Designing a nanobody against Cx9C motif-containing protein 4

The target is mitochondrial Cx9C motif-containing protein 4 from Hypocreales.

Target sequence: MTDQAQSPPKNDVDAKPACHPRACAIQDCLTRNNYNEAKCQDAVKALYECCNAFYERYGDDASTPSCPKPSLLRLKMKQQSEGR

Starting nanobody, numbered sequentially along the chain: EVQLVESGGGVVQPGRSLRLSCAASGFTYDIDIMHWVRQAPGKGLEWIGNIVLEEFTNYNPSLKSLVTISRDDSTNTLYLQMNSLRAEDTAIYYCARRGSGSGGPPGSVDGLAYWGKGTLVTVSS

This is the structural model for those sequences.
């Protein structure tokens, strides 16, 4: 019996569209938190990590509607790590 | 700094369509949620809708069949497509985004801290 529901990081890069579950998590967080974006930064970080993995696997010419383009993604991740 | 500039307004005949643009720059580290809001003469602010990333849109239920919000990340431009315009759609149309730490349900303009100058749409015969 292996019905333990694990919450490991899913291979969201393989979702259709790629990273869509992370975008859904942002929308869910916004709904629960009265669209206070500051309360949803962990969900945003998780999306950007998925998007980074997506581009590492498939190259910068790939696309998914759930992810910003690679140059914007890198800017957003840099801004996030600097706390500004 | 955050800058939002709307364009595309003007005088149009009833029944026509119009697409408004909002050029955006200077965004912060928060989620890119962009909103459209309008204000008809003598009326209060009316939330039209928003877009989260390029993927999720939310609309004022009373306007959902008339409008489409989209976004082009390559040019960082927000769009509002309006169809079958009527005289009551005459208004100043703004793009806006929420301030840091602010919240509000869809349909609320509370907490929108960064606004464009607005673009006037007049629907007249």
């Amino acid at each position: 019996m292996t019905d333990q529901a694990q919450s490991p990081p899913k291979n969201d890069v393989d979702a259709k569209p790629a990273c869509h579950p992370r975008a859904c998590a942002i929308q869910d967080c916004l709904t629960r938190n009265n669209y206070n974006e500051a309360k949803c930064q962990d969900a945003v970080k998780a999306l950007y990590e998925c998007c980074n993995a997506f581009y590492e696997r498939y190259g910068d010419d790939a696309s998914t509607p759930s992810c910003p383009k690679p140059s914007l993604l890198r800017l957003k991740m840099k801004q996030q790590s600097e706390g500004r | 700094e955050v800058q939002l500039v709307e364009s595309g307004g003007g005088v149009v005949q009833p029944g026509r369509s119009l697409r408004l643009s909002c050029a955006a720059s200077g965004f912060t580290y928060d989620i890119d949620i962009m909103h459209w809001v309008r204000q008809a003469p003598g009326k209060g602010l009316e939330w039209i809708g928003n877009i989260v990333l390029e993927e999720f849109t939310n609309y004022n239920p009373s306007l959902k069949s008339l409008v489409t919000i989209s976004r082009d990340d390559s040019t960082n431009t927000l769009y509002l497509q309006m169809n079958s315009l009527r005289a009551e759609d005459t208004a100043i149309y703004y793009c806006a985004r929420r301030g840091s730490g602010s919240g509000g349900p869809p349909g609320s303009v509370d907490g929108l801290a960064y606004w464009g100058k607005g673009t006037l749409v007049t629907v007249s015969s």

All structures and effects on binding described here are computed predictions, not laboratory measurements.

1. What happens with E55G and N58T, both in the binder's CDR2 loop? E55 hydrogen-bonds to target H20 and S66, while N58 grazes target Q27 and Y35. Prediction: The pair is predicted to be harmful, and the starting design remains the baseline. The variant cannot be placed reliably on the target. Glycine leaves no side chain to replace the glutamate's contacts, which may matter, but N58T could also be responsible.

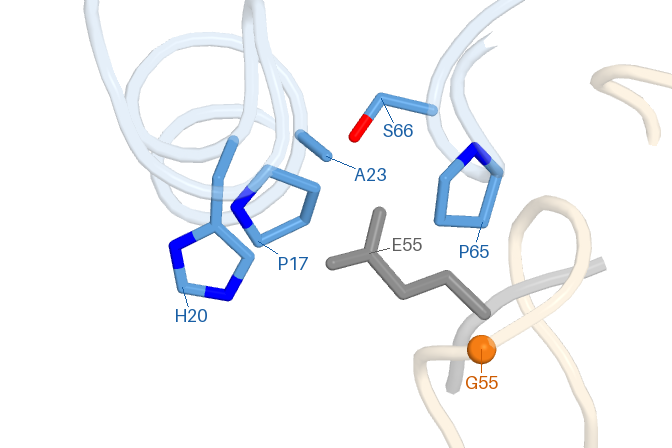
E55G beside target H20, A23, P65 and S66, with the old side chain in gray, the new residue in orange and target residues in blue. Here and below, any dashes link polar atoms that lie close in one sampled model; the text follows the consensus of the predictions, so the two can differ.

2. How does the binder respond to V52K in CDR2 with G104Y in CDR3? V52 rests against target L30, and G104 shares a backbone hydrogen bond with target N34. Prediction: Predicted affinity falls, so the baseline stands. No dependable binding arrangement emerges. A charged lysine may suit the nonpolar leucine poorly, or tyrosine may be too bulky for the loop.

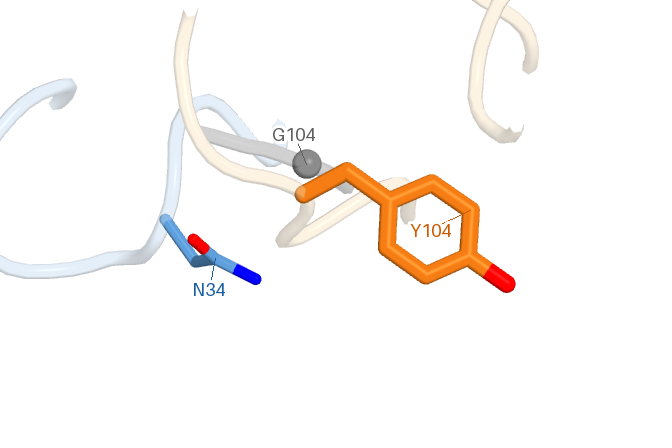
G104Y near target N34, with the variant laid onto the earlier design's pose.

3. What follows from combining Y29H, V52M, F56N and G101T? In CDR1, Y29 lies against target Q79, G83 and R84. In CDR2, V52 meets target L30, and F56 covers target H20, A23 and C24. In CDR3, the G101 backbone hydrogen-bonds to target N36. Prediction: Predicted affinity decreases, and all four are dropped. The binder's placement becomes uncertain. Losing the F56 ring from the target helix is one plausible cause among several.

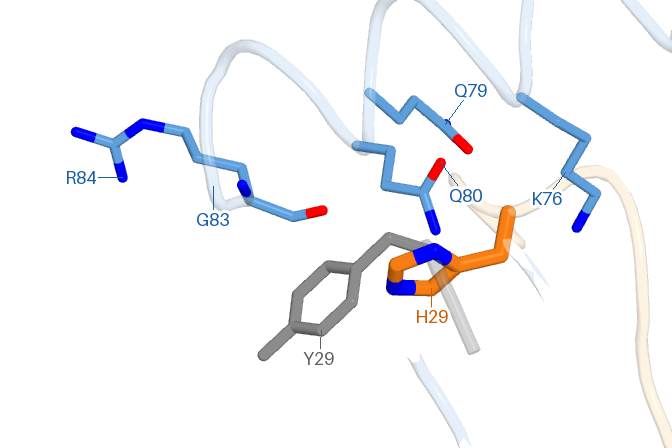
Y29H near target Q79, G83 and R84, with the variant superimposed on the earlier pose.

4. What about I33R in CDR1 with E55T in CDR2? I33 touches target L30 and E37, and E55 has its hydrogen bonds to target H20 and S66. Prediction: These mutations are predicted to be harmful, leaving the baseline unchanged. The modelled complex is too uncertain to show new contacts. Arginine could in principle pair with target E37, but it may be too long and polar for a site shared with a leucine.

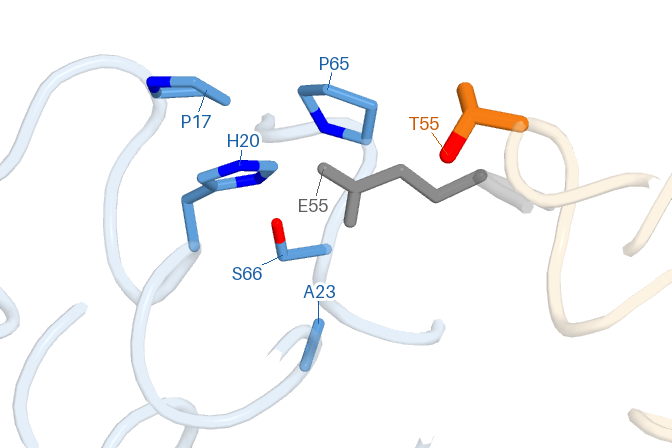
E55T near target H20, P65 and S66, with the variant laid onto the earlier pose.

5. How do I33V, N58E, S100P and G104A fare together? I33 contacts target L30 and E37, and N58 only brushes target Q27 and Y35. In CDR3, S100 has no lasting contact, while G104 bonds to the backbone of target N34. Prediction: Predicted affinity rises, and this becomes the baseline. V33 sits against target Y35 and E37, with a backbone hydrogen bond to the latter. E58 hydrogen-bonds to target Y35, A104 keeps the backbone bond, and binder F56 now reaches target Q27. A closer fit around target Y35 may explain the gain, though no mutation is isolated.

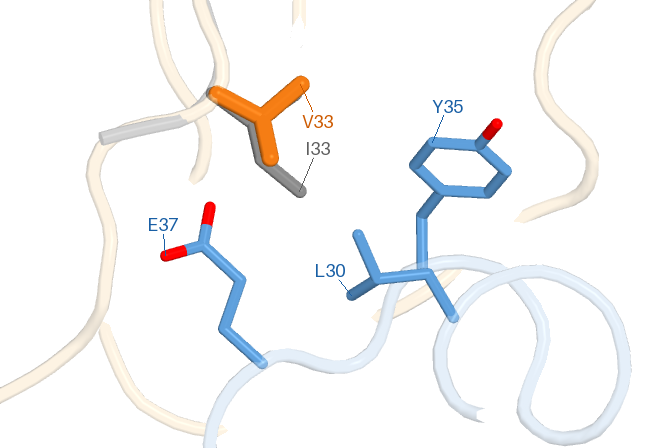
I33V with target L30, Y35 and E37.

6. What comes of replacing two acids through D32L in CDR1 and E55L in CDR2? D32 forms a salt bridge with target K76 but lies near the like charge of target E37. E55 hydrogen-bonds to target H20 and S66 and touches P65. Prediction: The pair is predicted to be helpful and joins the baseline. L32 nestles among target I26, L30, E37 and V44, and its backbone hydrogen-bonds to E37. L55 meets target A23 and S66. Covering nonpolar helix surface and easing repulsion probably outweigh the lost polar bonds.

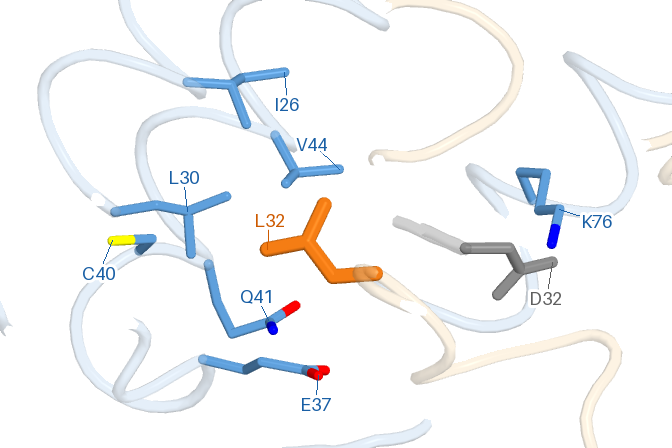
D32L among target I26, L30, E37, V44 and K76.

7. What do F56W in CDR2 and G103P in CDR3 do? F56 lies across target A23, C24 and Q27, while G103 skims target N34, Y35 and N36. Prediction: Predicted affinity falls sharply, and neither is kept. W56 contacts target A23 and I26, and P103 has no stable partner. Binder V33 and V52 both lose target L30, and V33 also loses target Y35. The larger ring or the stiffer loop may shift the binder out of its seat.

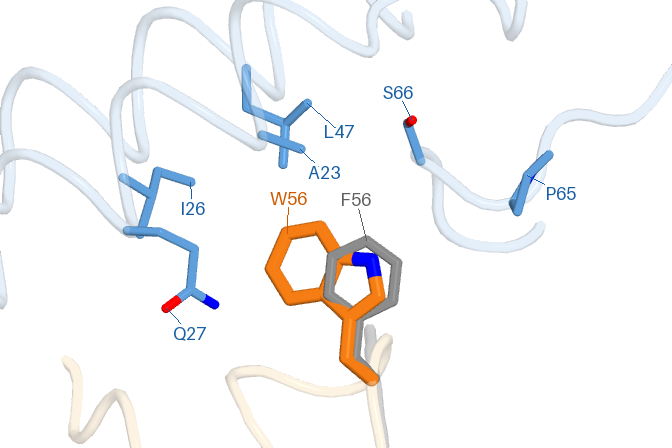
F56W near target A23, I26 and Q27, with the old binder laid onto the new pose.

8. Where do D30I in CDR1 and S108D in CDR3 lead? D30 makes only glancing contact with target E37, and S108 has no consistent contact. Prediction: Predicted affinity increases, and both are carried forward. I30 lies against target Y48, K76 and Q80, and the binder's framework residue D73 gains contact with K76. D108 finds no partner, so the isoleucine's new packing is the likelier reason, although the two are not separated.

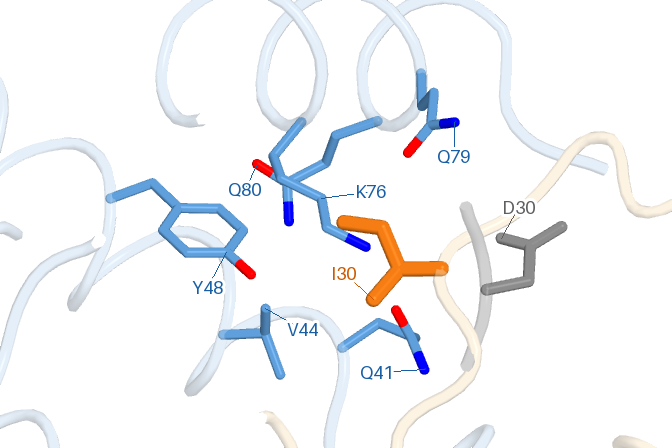
D30I with target V44, Y48, K76 and Q80.

9. Does G103S alone make a difference? This CDR3 glycine lightly touches target N34, Y35 and N36. Prediction: The mutation is predicted to be harmful and is set aside. S103 only grazes target N34. Binder R98 gains contacts with target N34 and Y35, but G101 loses its hydrogen bond to target N36, and A104 bonds differently to target N34. In this baseline, the rearrangement seems to cost more than it returns.

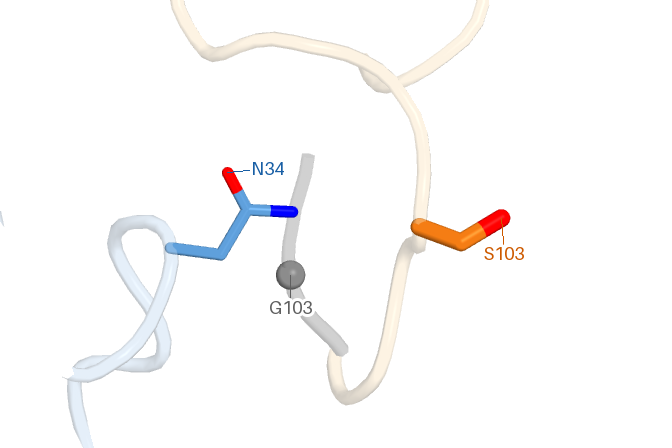
G103S beside target N34, with the old binder superimposed on the new pose.

10. What is the effect of Y29D in CDR1? In the current baseline, Y29 has no persistent contact with the target. Prediction: Predicted affinity rises, giving a new baseline. D29 makes no steady contact either, and the binder's G101 backbone loses its hydrogen bond to target N36. The contacts do not explain this gain.

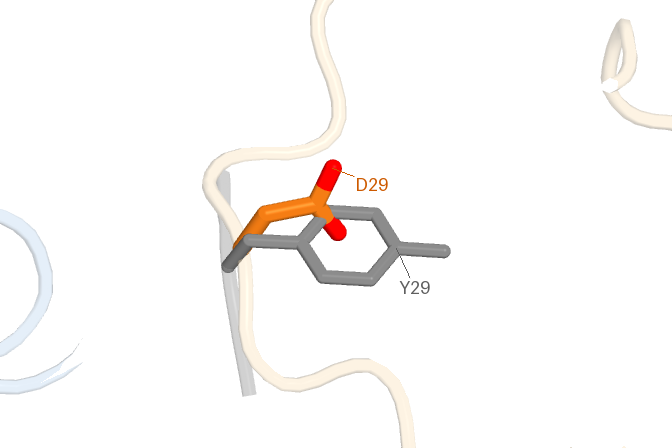
Y29D, with no target residue close enough to be drawn.

11. How about L55F in CDR2 with G101N in CDR3? L55 rests on target A23 and S66, and G101 now just brushes target N36. Prediction: Predicted affinity decreases greatly, so the baseline holds. F55 adds target P65 to the leucine's contacts, N101 skims target N36 and A38, and binder D73 loses target L72. Extra bulk at either site may strain the fit, but these small changes do not account well for so large a loss.

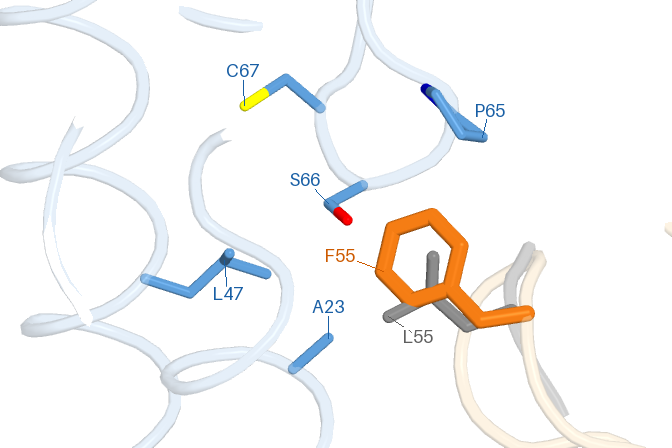
L55F with target A23, P65 and S66.

12. What happens when CDR1 takes I31N and L32N? I31 has only marginal contact with target E37, whereas L32 sits among target I26, L30, E37 and V44. Prediction: The pair is predicted to be very harmful and is discarded. The binder no longer has a well-defined position on the target. A polar amide is probably a poor substitute for leucine in this largely nonpolar patch, though I31N may contribute.

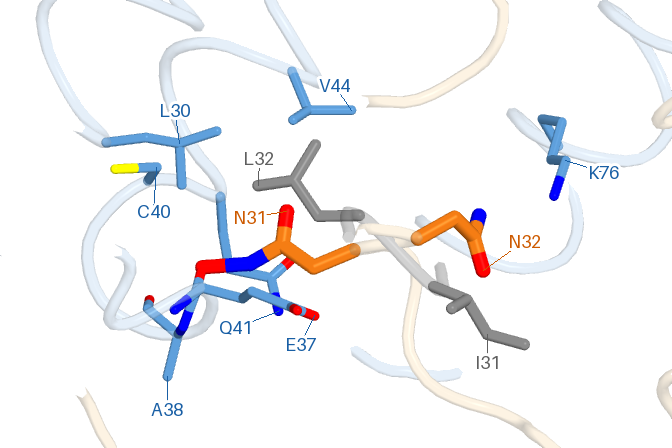
L32N and I31N near target L30, E37 and V44.

13. Does removing a CDR3 charge through D110G matter? D110 has no regular contact with the target. Prediction: The mutation is predicted to be harmless but brings no clear gain, so the baseline keeps D110. G110 also has no target partner, which suggests that this side chain matters little to the interface.

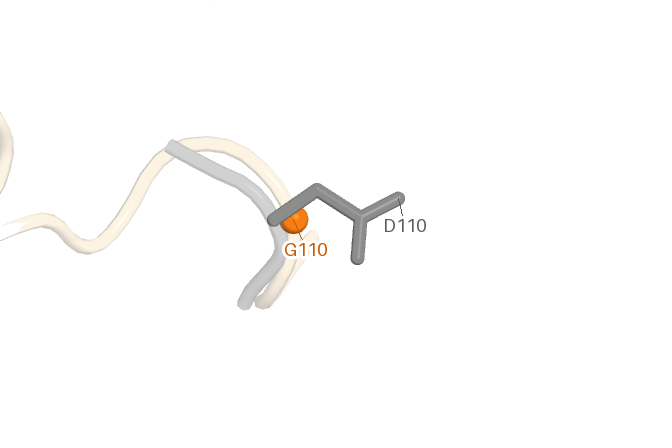
D110G, with no target residue near enough to show.

14. What results from G99R, G103S, G107D and D110G together in CDR3? G103 grazes target N34, and the other three have no stable contacts. Prediction: Predicted affinity increases, and all four enter the baseline. S103 hydrogen-bonds to target N36, while R99, D107 and G110 remain without partners. The binder's P100 backbone now bonds to the backbones of target E37 and A38, and D73 forms a salt bridge with target K76. Since G103S alone is predicted to be harmful and D110G harmless, the combination may reshape the loop in a way neither can singly.

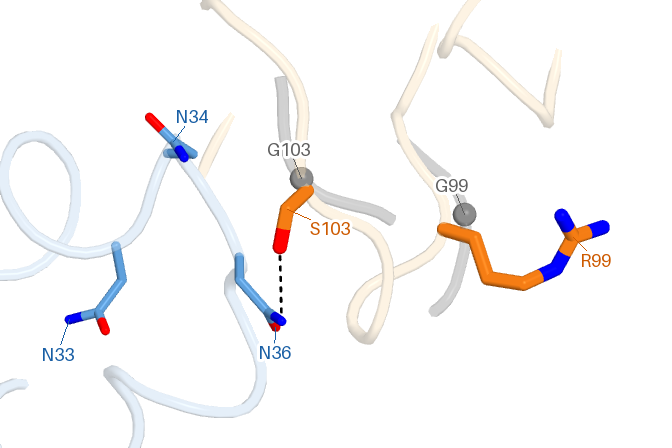
G103S and G99R with target N33, N34 and N36.

15. What do L32N in CDR1 and R98I in CDR3 bring? L32 contacts target I26, L30, E37 and V44, while R98 lightly touches target Y35 and E37. Prediction: Predicted affinity falls steeply, and the baseline stays. N32 retains only a faint contact with target E37, and I98 touches what the arginine did. Binder V33 loses target L30, and binder I30 and D73 lose their packing against target K76. As in trial 12, losing the leucine is the likely cause, though neither trial isolates it.

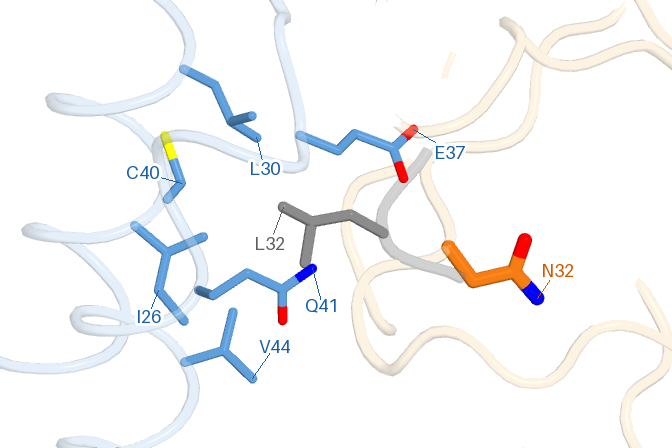
L32N among target I26, L30, E37 and V44.

16. What if I30D in CDR1 and E58N in CDR2 restore two starting residues? I30 lies against target K76 and Q80, and E58 hydrogen-bonds to target Y35. Prediction: The reversal is predicted to be strongly harmful and is not kept. D30 forms a salt bridge with target K76, and N58 hydrogen-bonds to target Q27 and Y35. However, binder D73 loses both its packing and its salt bridge with K76. The new aspartate may merely compete for that lysine while giving up the isoleucine's nonpolar contact.

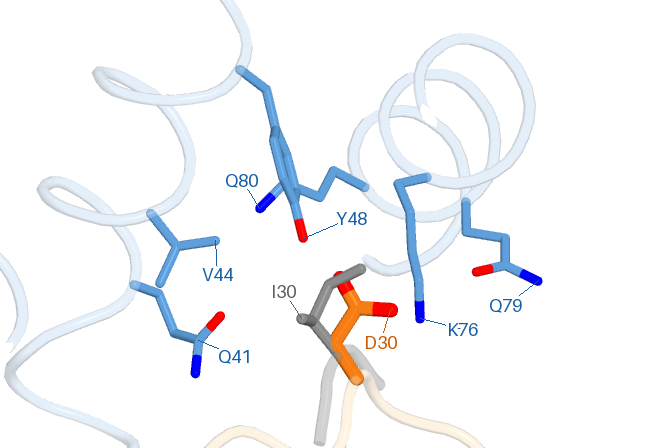
I30D with target Y48, K76 and Q80.

The best design is the baseline from trial 14, with predicted affinity far above that of the start. It carries Y29D, D30I, D32L, I33V, E55L, N58E, G99R, S100P, G103S, G104A, G107D, S108D and D110G.

Final sequence: EVQLVESGGGVVQPGRSLRLSCAASGFTDIILVMHWVRQAPGKGLEWIGNIVLELFTEYNPSLKSLVTISRDDSTNTLYLQMNSLRAEDTAIYYCARRRPGSSAPPDDVGGLAYWGKGTLVTVSS

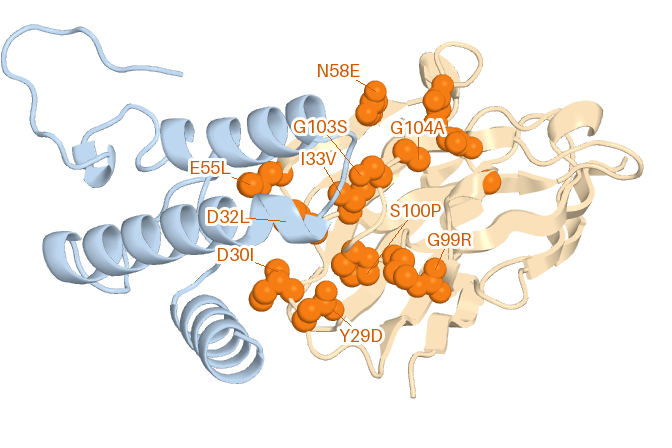
The final complex, with the target in pale blue, the binder in pale orange and side chains that differ from the start as orange spheres.

Against the target's helices, the predictions favor nonpolar side chains of moderate size. Binder L32 covers target I26, L30 and V44, with binder V33 and V52 also meeting L30. Binder I30 lies along target K76 and Q80, while L55 and F56 cover the region around target A23. Most of these preferences are inferred from grouped mutations.

Around this core, the predictions favor well-placed polar partners: binder E58 for target Y35, D73 for target K76 and R97 for target E37. CDR3 holds the target's N34 to A38 stretch largely through backbone hydrogen bonds from the compact residues P100, G101 and A104. Serine at binder position 103 is favored only alongside other loop changes.

The predictions argue against polar replacements at binder positions 30 and 32 and, more tentatively, against long positive side chains at 33 and 52 or bulkier residues at 55 and 56. A new salt bridge or hydrogen bond need not raise predicted affinity when it comes at the cost of nonpolar packing.